# Binder design against a 4-hydroxybenzoyl-CoA thioesterase

The target is 4-hydroxybenzoyl-CoA thioesterase from Poribacteria bacterium.

Target sequence: MVATCRPESVRPFVTSFVVRTYELDGFRHVNNAVFVQYLEAARGDFVRAIGLGYAKFHDWAACPVVVRVEVDYVSPVAADEELTVELRVSSWRRTQVEFVYEVRRADGATIARAMTRHAFVDPHGAPVRVPDPFRRAVETWATSAE

Starting minibinder: EAKQALKTLPLTDPDGNRVDVPIAATLDPDGRLRILIDIEQTRPGALRIHVNPRFDPDTKELSAEGTVTPASELQ

Predicted structure:
């Protein structure tokens, strides 16, 4: 009997960053602001990887803006370490999307976990529906290994 | 037991309206730090809000800086 394992899971997006010395807060403190910036960079990398860019959101008159950030800092990080950021969409709402993140060092240890929530707004700041082409691009990415 | 610090960061949008950004830091007994930044936008124009929180685990002080720019402005 041959067991076939074909996971039907959402494919996360993974990108990497190297911690630079100026991103550390001296020798006694973790610079926790830097991780918020890594989340933004990872989202930017993801949006580009799925074939989109800020011009598309502008064309749709539906730009995502951050409305909530949560970061759980688990362990410290040193300069010159390579970190990976794994992200995926965890929730779709009519006008909002949520991402979840896992930040790891090269040995697989968790550095931080995070969530961001984004509202889509028009040029006047009013909430608008999540654009269908955005959701389709994300879902195509998430299922592309099928 | 977890310890908390709370701060509301007062920012001003391009129209002169106040944008208050609540920030919470929770340090649990294991030394794990959670930062929560809660940003709400209901005003005209798409705004990009950047917040740089800092929490000092020795003094338990939470500080923050931030900027508000139109979403269309990039480097």
């Amino acid at each position: 009997m041959v067991a076939t394992c074909r996971p039907e899971s959402v494919r996360p997006f993974v990108t990497s960053f190297v911690v630079r010395t100026y991103e550390l807060d001296g020798f006694r403190h973790v610079n926790n602001a830097v991780f918020v910036q890594y989340l933004e960079a990872a989202r930017g990398d993801f949006v580009r990887a799925i074939g989109l860019g800020y011009a598309k959101f502008h064309d749709w008159a539906a730009c995502p803006v951050v409305v909530r950030v949560e970061v759980d800092y688990v362990s410290p990080v040193a300069a010159d370490e390579e970190l990976t950021v794994e992200l995926r969409v965890s929730s779709w709402r009519r006008t909002q999307v949520e991402f979840v993140y896992e930040v790891r060092r090269a040995d697989g240890a968790t550095i931080a976990r995070a969530m961001t929530r984004h509202a889509f707004v028009d040029p006047h700041g009013a909430p608008v529906r999540v654009p269908d082409p955005f959701r389709r691009a994300v879902e195509t990415w998430a299922t592309s290994a099928e | 037991e977890a310890k908390q610090a709370l701060k509301t960061l007062p920012l001003t949008d391009p129209d002169g309206n106040r944008v208050d950004v609540p920030i919470a830091a929770t340090l649990d007994p294991d030394g794990r730090l959670r930062i929560l930044i809660d940003i709400e936008q209901t005003r005209p124009g798409a705004l990009r809000i950047h917040v740089n929180p800092r929490f000092d685990p020795d003094t338990k002080e939470l500080s923050a800086e931030g900027t508000v720019t139109p979403a269309s402005e990039l480097q």

All structures and binding outcomes here are computed, and none has been measured in the laboratory.

## 1. R32W/D38Q

After R32W/D38Q, the binder is predicted to lose affinity relative to the starting design, which remains the incumbent. Both positions lie on the binder's third strand. Tryptophan removes a positive charge near target R113, while glutamine gives up the salt bridge to target R68. The lost bridge may matter, but the mutant's placement is too uncertain to tell.

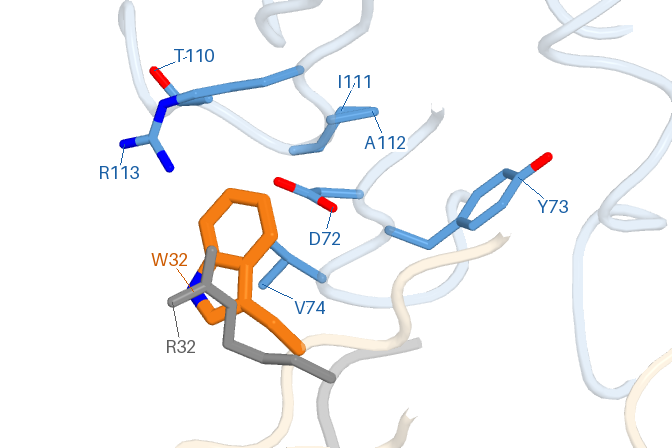
R32W near target D72, V74 and R113, with the old side chain gray, the new one orange and target residues blue. The close-ups each come from a single predicted structure, whose polar contacts are dashed; some don't hold up in repeat predictions, and the text doesn't count them.

## 2. L33F/G45L

Once L33F/G45L is introduced, the modelled interaction strengthens. On the third strand, F33 keeps leucine's backbone hydrogen bond and packing with target Y73, though not its contact with target N32. In the following loop, L45 rests against target V121 and G125, where glycine made only glancing contact. Either larger side chain could help by burying nonpolar surface. This mutant becomes the incumbent.

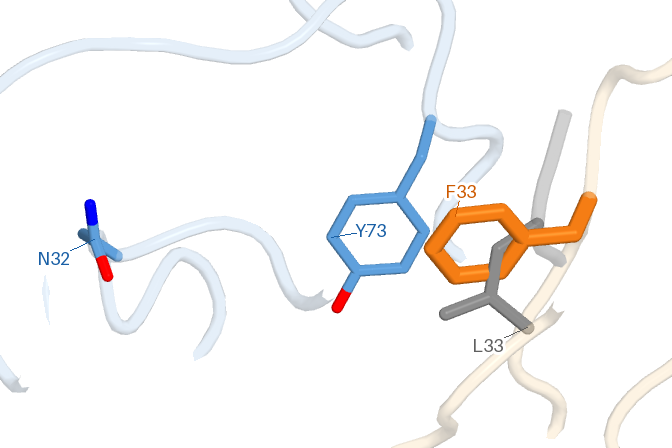
L33F beside target N32 and Y73.

## 3. D58Y/L74H

As modelled, D58Y/L74H is a large loss for binding. These loop edits remove an aspartate hydrogen-bonded to target H29 and a leucine nestled against target V47, Y54, F57 and P64. Polar histidine may suit that nonpolar patch poorly, although no reliable complex emerges to confirm it.

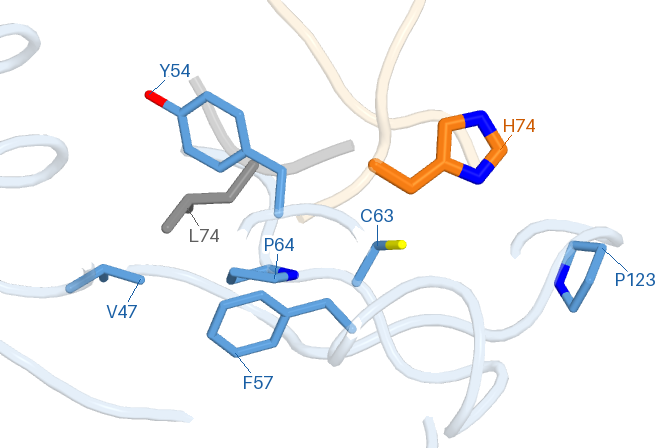
L74H, overlaid on the earlier pose, among target V47, Y54, F57 and P64.

## 4. L36F/I37V/A46L

The L36F/I37V/A46L mutant, set against the incumbent, is predicted to be a much weaker binder. Binder L36 lay across target R68 and E70, I37 paired its backbone with target V69, and loop residue A46 grazed target G125. Added bulk at 36 or 46 might disturb the fit, but the mutant cannot be placed with confidence.

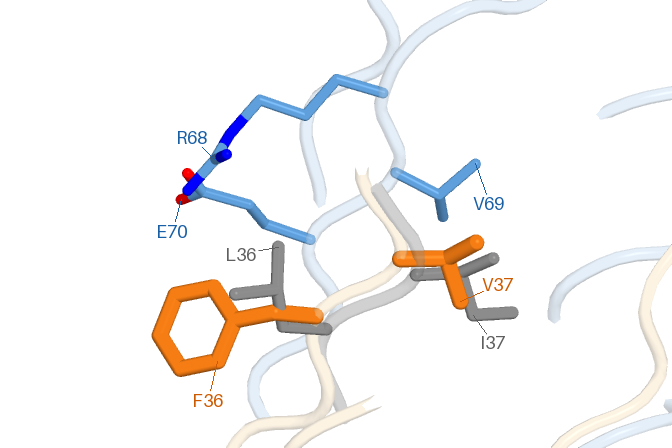
L36F and I37V opposite target R68, V69 and E70.

## 5. R43I/L45A/Q75V

Within the binder, R43I/L45A/Q75V sharply decreases predicted affinity. Of these loop residues, R43 hydrogen-bonded to the backbone of target V66, L45 covered target V121 and G125, and Q75 contacted target E40 and R43. Isoleucine cannot make arginine's side-chain bond, and alanine offers less surface, yet without a dependable pose the cause stays open.

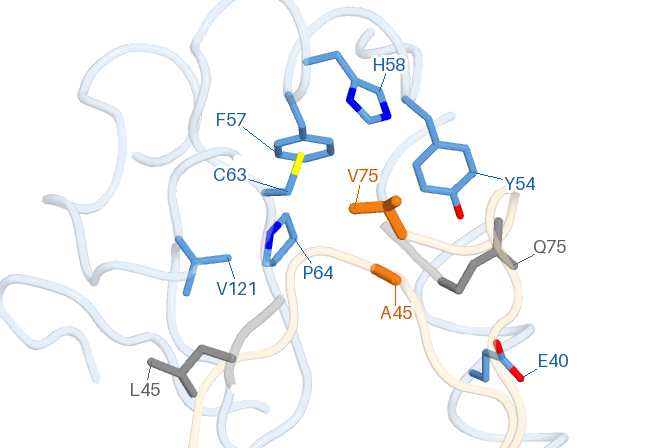
Q75V and L45A, with target E40, Y54, P64 and V121.

## 6. L36V/E73A

With L36V/E73A, the binder is predicted to outperform the incumbent, and takes its place. V36 still touches target E70 but no longer R68, and binder position 73 has no lasting contact before or after. Elsewhere, binder R48 gains a hydrogen bond to the backbone of target P64, and binder P53 meets target V36. Valine's preference for strands may steady the paired edge, although the two edits are not separated.

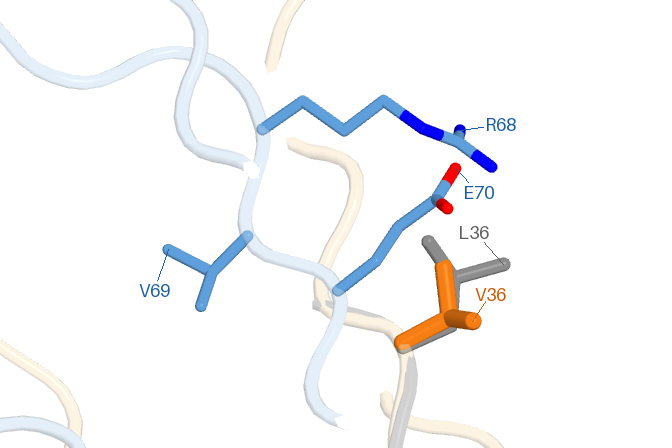
L36V facing target R68, V69 and E70.

## 7. F33L/I39V/N52S

After F33L/I39V/N52S, the binder is expected to show lower affinity than the incumbent. The edited residues keep their backbone bonds, but L33 loses contact with target N32, and V39 with target V66. On the fourth strand, S52 lacks asparagine's hydrogen bond to target Q37. Binder R32 and I37 also lose packing, while D38 gains some. Shortening these side chains together plausibly loosens the fit.

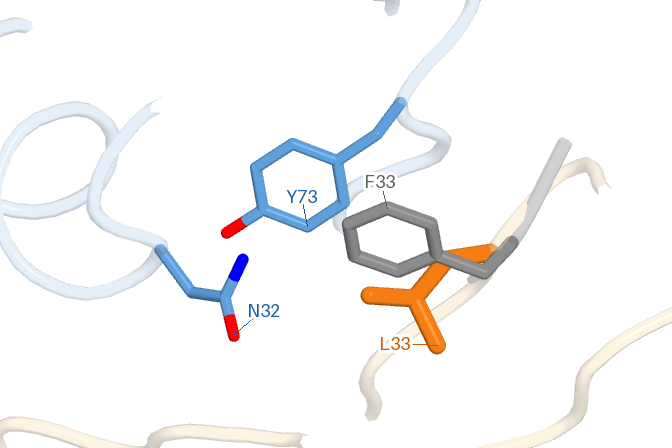
F33L next to target N32 and Y73.

## 8. R32M/I35K

Once R32M/I35K is introduced, the predicted interaction weakens greatly. Binder R32 leaned on target V74, while I35 paired with the backbone of target V71 and pressed against target Y73. A charged lysine is probably ill suited beside that ring, though the model finds no convincing arrangement to inspect.

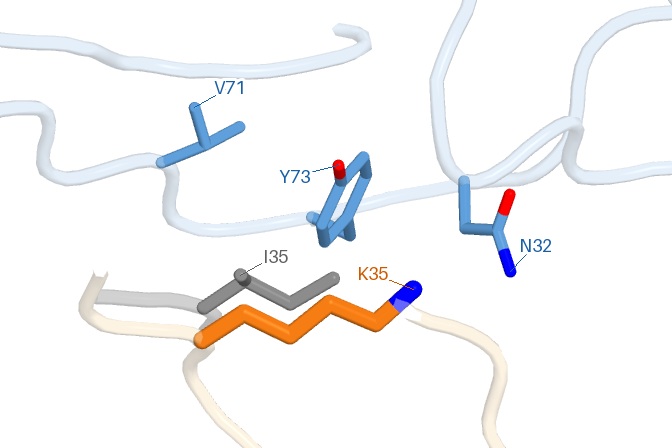
I35K near target N32, V71 and Y73.

## 9. R32E/L45I/A73V

By prediction, R32E/L45I/A73V is a major loss for binding. E32 still meets target V74, but I45 loses leucine's contact with target V121, and V73 newly touches target Y54. The binder shifts, and its R48 no longer bonds to target P64. The new nonpolar contact may come at the price of a poorer overall position.

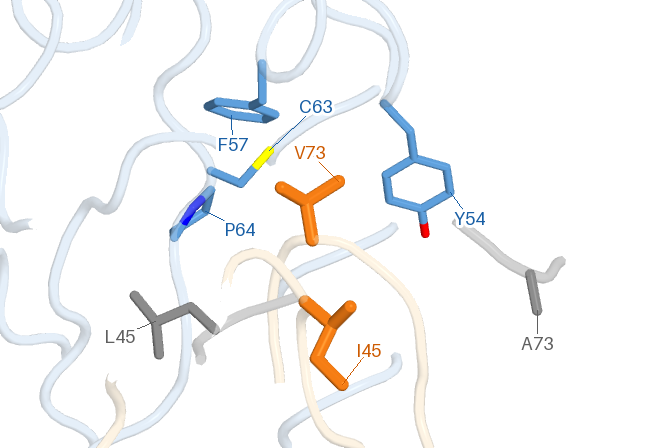
L45I and A73V near target Y54, F57 and P64, with the old binder overlaid on the new pose.

## 10. I35E/E40S/L74V

The I35E/E40S/L74V mutant is computed to bind more weakly than the incumbent. E35 adds hydrogen bonds to target N32 and Y73. In the loop, S40 keeps its backbone bond to target V67 but forfeits glutamate's links to target Q96 and R117. As the pose shifts, binder V74 meets target Y54, F57 and P64 in place of H58, and target D72 trades its salt bridge with binder R34 for one with R32. The cost of partly burying a carboxylate at 35 may outweigh its new bonds.

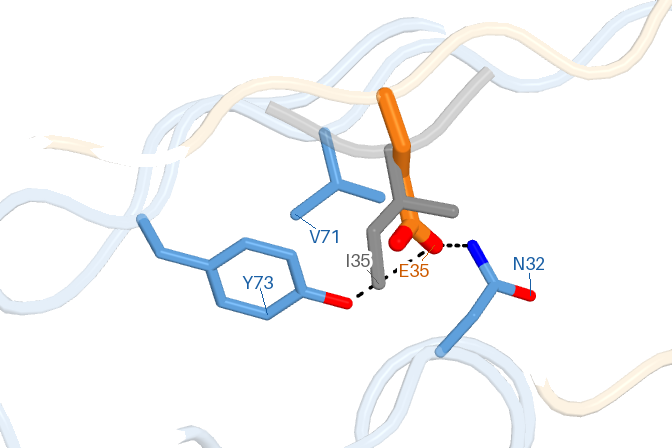
I35E among target N32, V71 and Y73.

## 11. D38Y/V51F/P57L

The D38Y/V51F/P57L change greatly decreases the binder's modelled affinity. Binder V51 only brushed target V36, and P57 had no persistent partner, but D38 formed a salt bridge with target R68. As with D38Q, losing that charge accompanies an unresolved complex, which suggests a role for the bridge without isolating it.

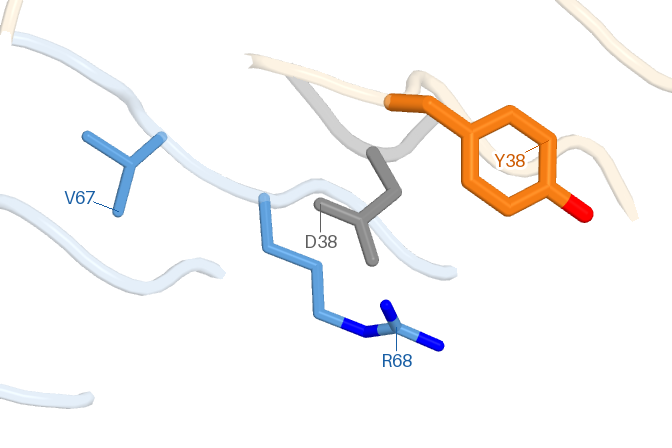
D38Y beside target V67 and R68.

## 12. I37S/P53Q/F55M

With I37S/P53Q/F55M, the binder is predicted to fall far short of the incumbent. Binder I37 packed against target V69, P53 engaged target A33 and V36, and the backbone of F55 bonded to target N32. Replacing isoleucine and proline with polar residues could weaken both strands' nonpolar contacts, but no trustworthy pose is available to check.

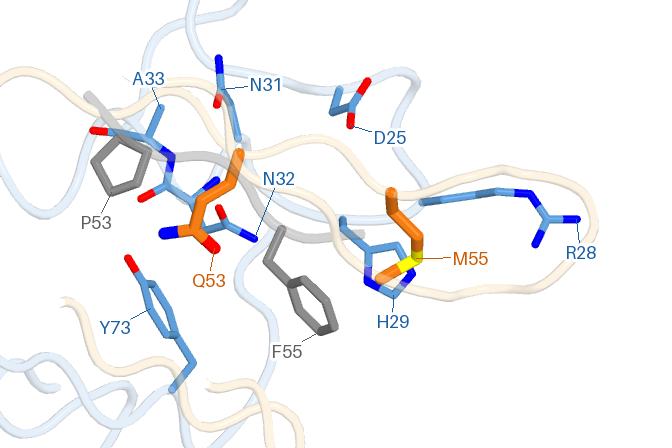
P53Q and F55M, overlaid on the earlier pose, near target H29, N32 and A33.

## 13. F55H/A71I

After F55H/A71I, the binder shows a steep predicted drop in affinity. F55 bonded to target N32 through its backbone, which histidine also offers, and loop residue A71 lightly touched target C63, V65 and V121. The mutant has no settled position, and these contacts do not explain the loss.

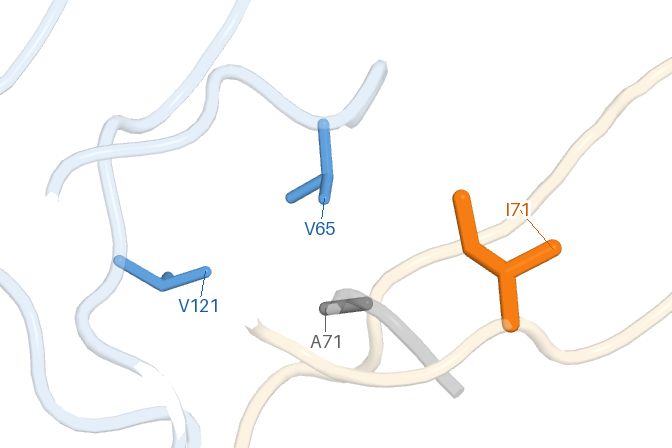
A71I, overlaid on the earlier pose, by target V65 and V121.

## 14. R32I/E40Q

Once R32I/E40Q is introduced, the modelled interaction persists essentially unaltered, and the incumbent stays. I32 rests on target V74 as arginine did. Q40 retains its backbone bond and packing with target V67, but drops the hydrogen bond to target Q96 and the salt bridge to R117. Those polar links appear dispensable, unless I32 compensates.

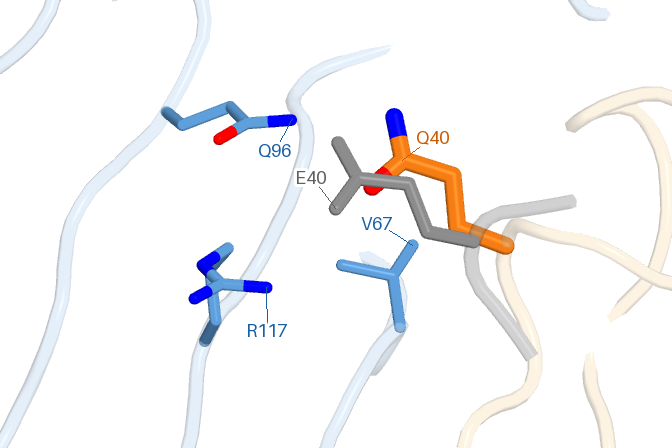
E40Q with target V67, Q96 and R117.

## 15. L45G/R48S/D58G

As computed, L45G/R48S/D58G is a gain for binding, and the mutant becomes the incumbent. G45 now only skims target V121 and G125, S48 gives up the bond to target P64, and G58 loses a faint contact with target H29. The contacts do not account for the improvement, though smaller residues might relieve strain. Leucine at 45 is evidently not essential here.

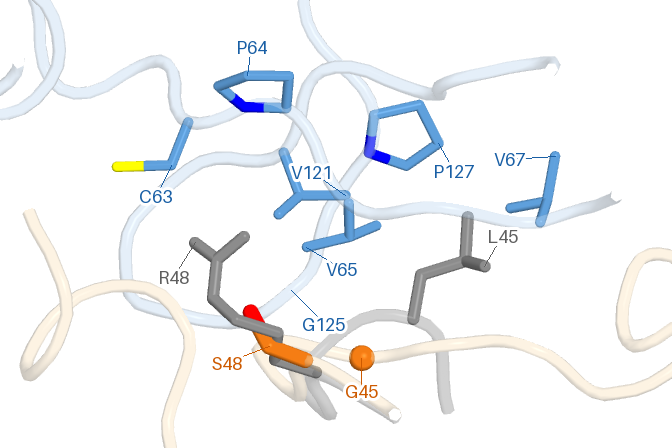
L45G and R48S near target P64, V65, V121 and G125.

## 16. H50N/D56L

The H50N/D56L mutant is expected to be a far weaker binder than the incumbent. On the fourth strand, H50 hydrogen-bonded to target E40, while D56 had no regular partner. The shorter asparagine may not reach that carboxylate, but the binder's position is too doubtful to exclude an effect of L56.

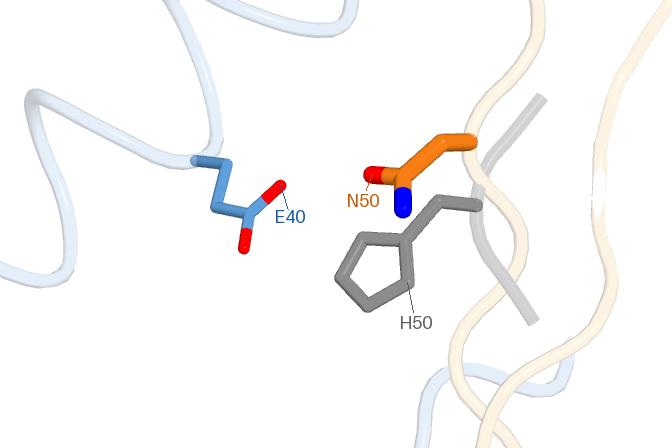
H50N, overlaid on the earlier pose, opposite target E40.

## 17. F33M/P44Y

Within the binder, F33M/P44Y greatly reduces predicted affinity. M33 holds on to target Y73 but loses N32, and Y44 loses proline's light contact with target V65 and V67. Binder R32 leaves target V74, and binder E40 loses its backbone bond and packing with target V67, which binder Q41 now touches. Removing proline may reshape the loop and fray the strand pairing.

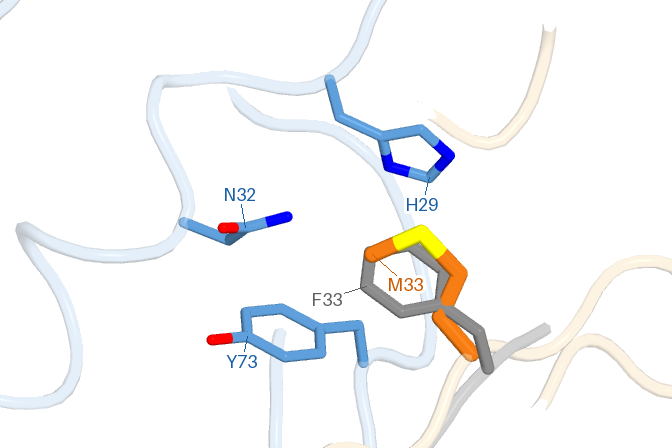
F33M near target H29, N32 and Y73.

## What the target asks of a binder

The best design is mutant 15, which carries L33F, L36V, R48S, D58G and E73A, with glycine restored at 45. It is predicted to bind far better than the start, through a confidently modelled interface.

Final sequence: EAKQALKTLPLTDPDGNRVDVPIAATLDPDGRFRIVIDIEQTRPGALSIHVNPRFDPGTKELSAEGTVTPASALQ

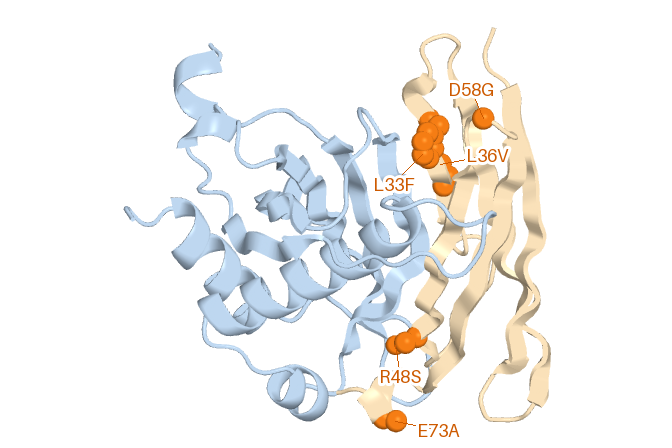
The final complex, with the target pale blue, the binder pale orange and side chains that differ from the start as orange spheres.

The predictions favor a binder that pairs along the target's strand from V67 to Y73, using the backbones of binder residues 33, 35, 37, 39 and 40. The preferred side chains are nonpolar: phenylalanine at 33 and isoleucine at 35 against target Y73, valine at 36, and isoleucines at 37 and 39 against target V69 and V67. Charge complements this edge, with binder R34 facing target E70 and D72, and binder D38 facing target R68. Along the target's helix, binder H50 and N52 hydrogen-bond to target E40 and Q37, binder P53 covers target V36, and the backbone of binder F55 bonds to target N32.

Binder positions 32 and 40 tolerate isoleucine and glutamine together, and small residues serve at 45, 48 and 58. The predictions disfavor mutants that put charge at 35, remove it at 38, or replace P44, H50 or F55. Because every edit came with others, these preferences are inferences from combinations.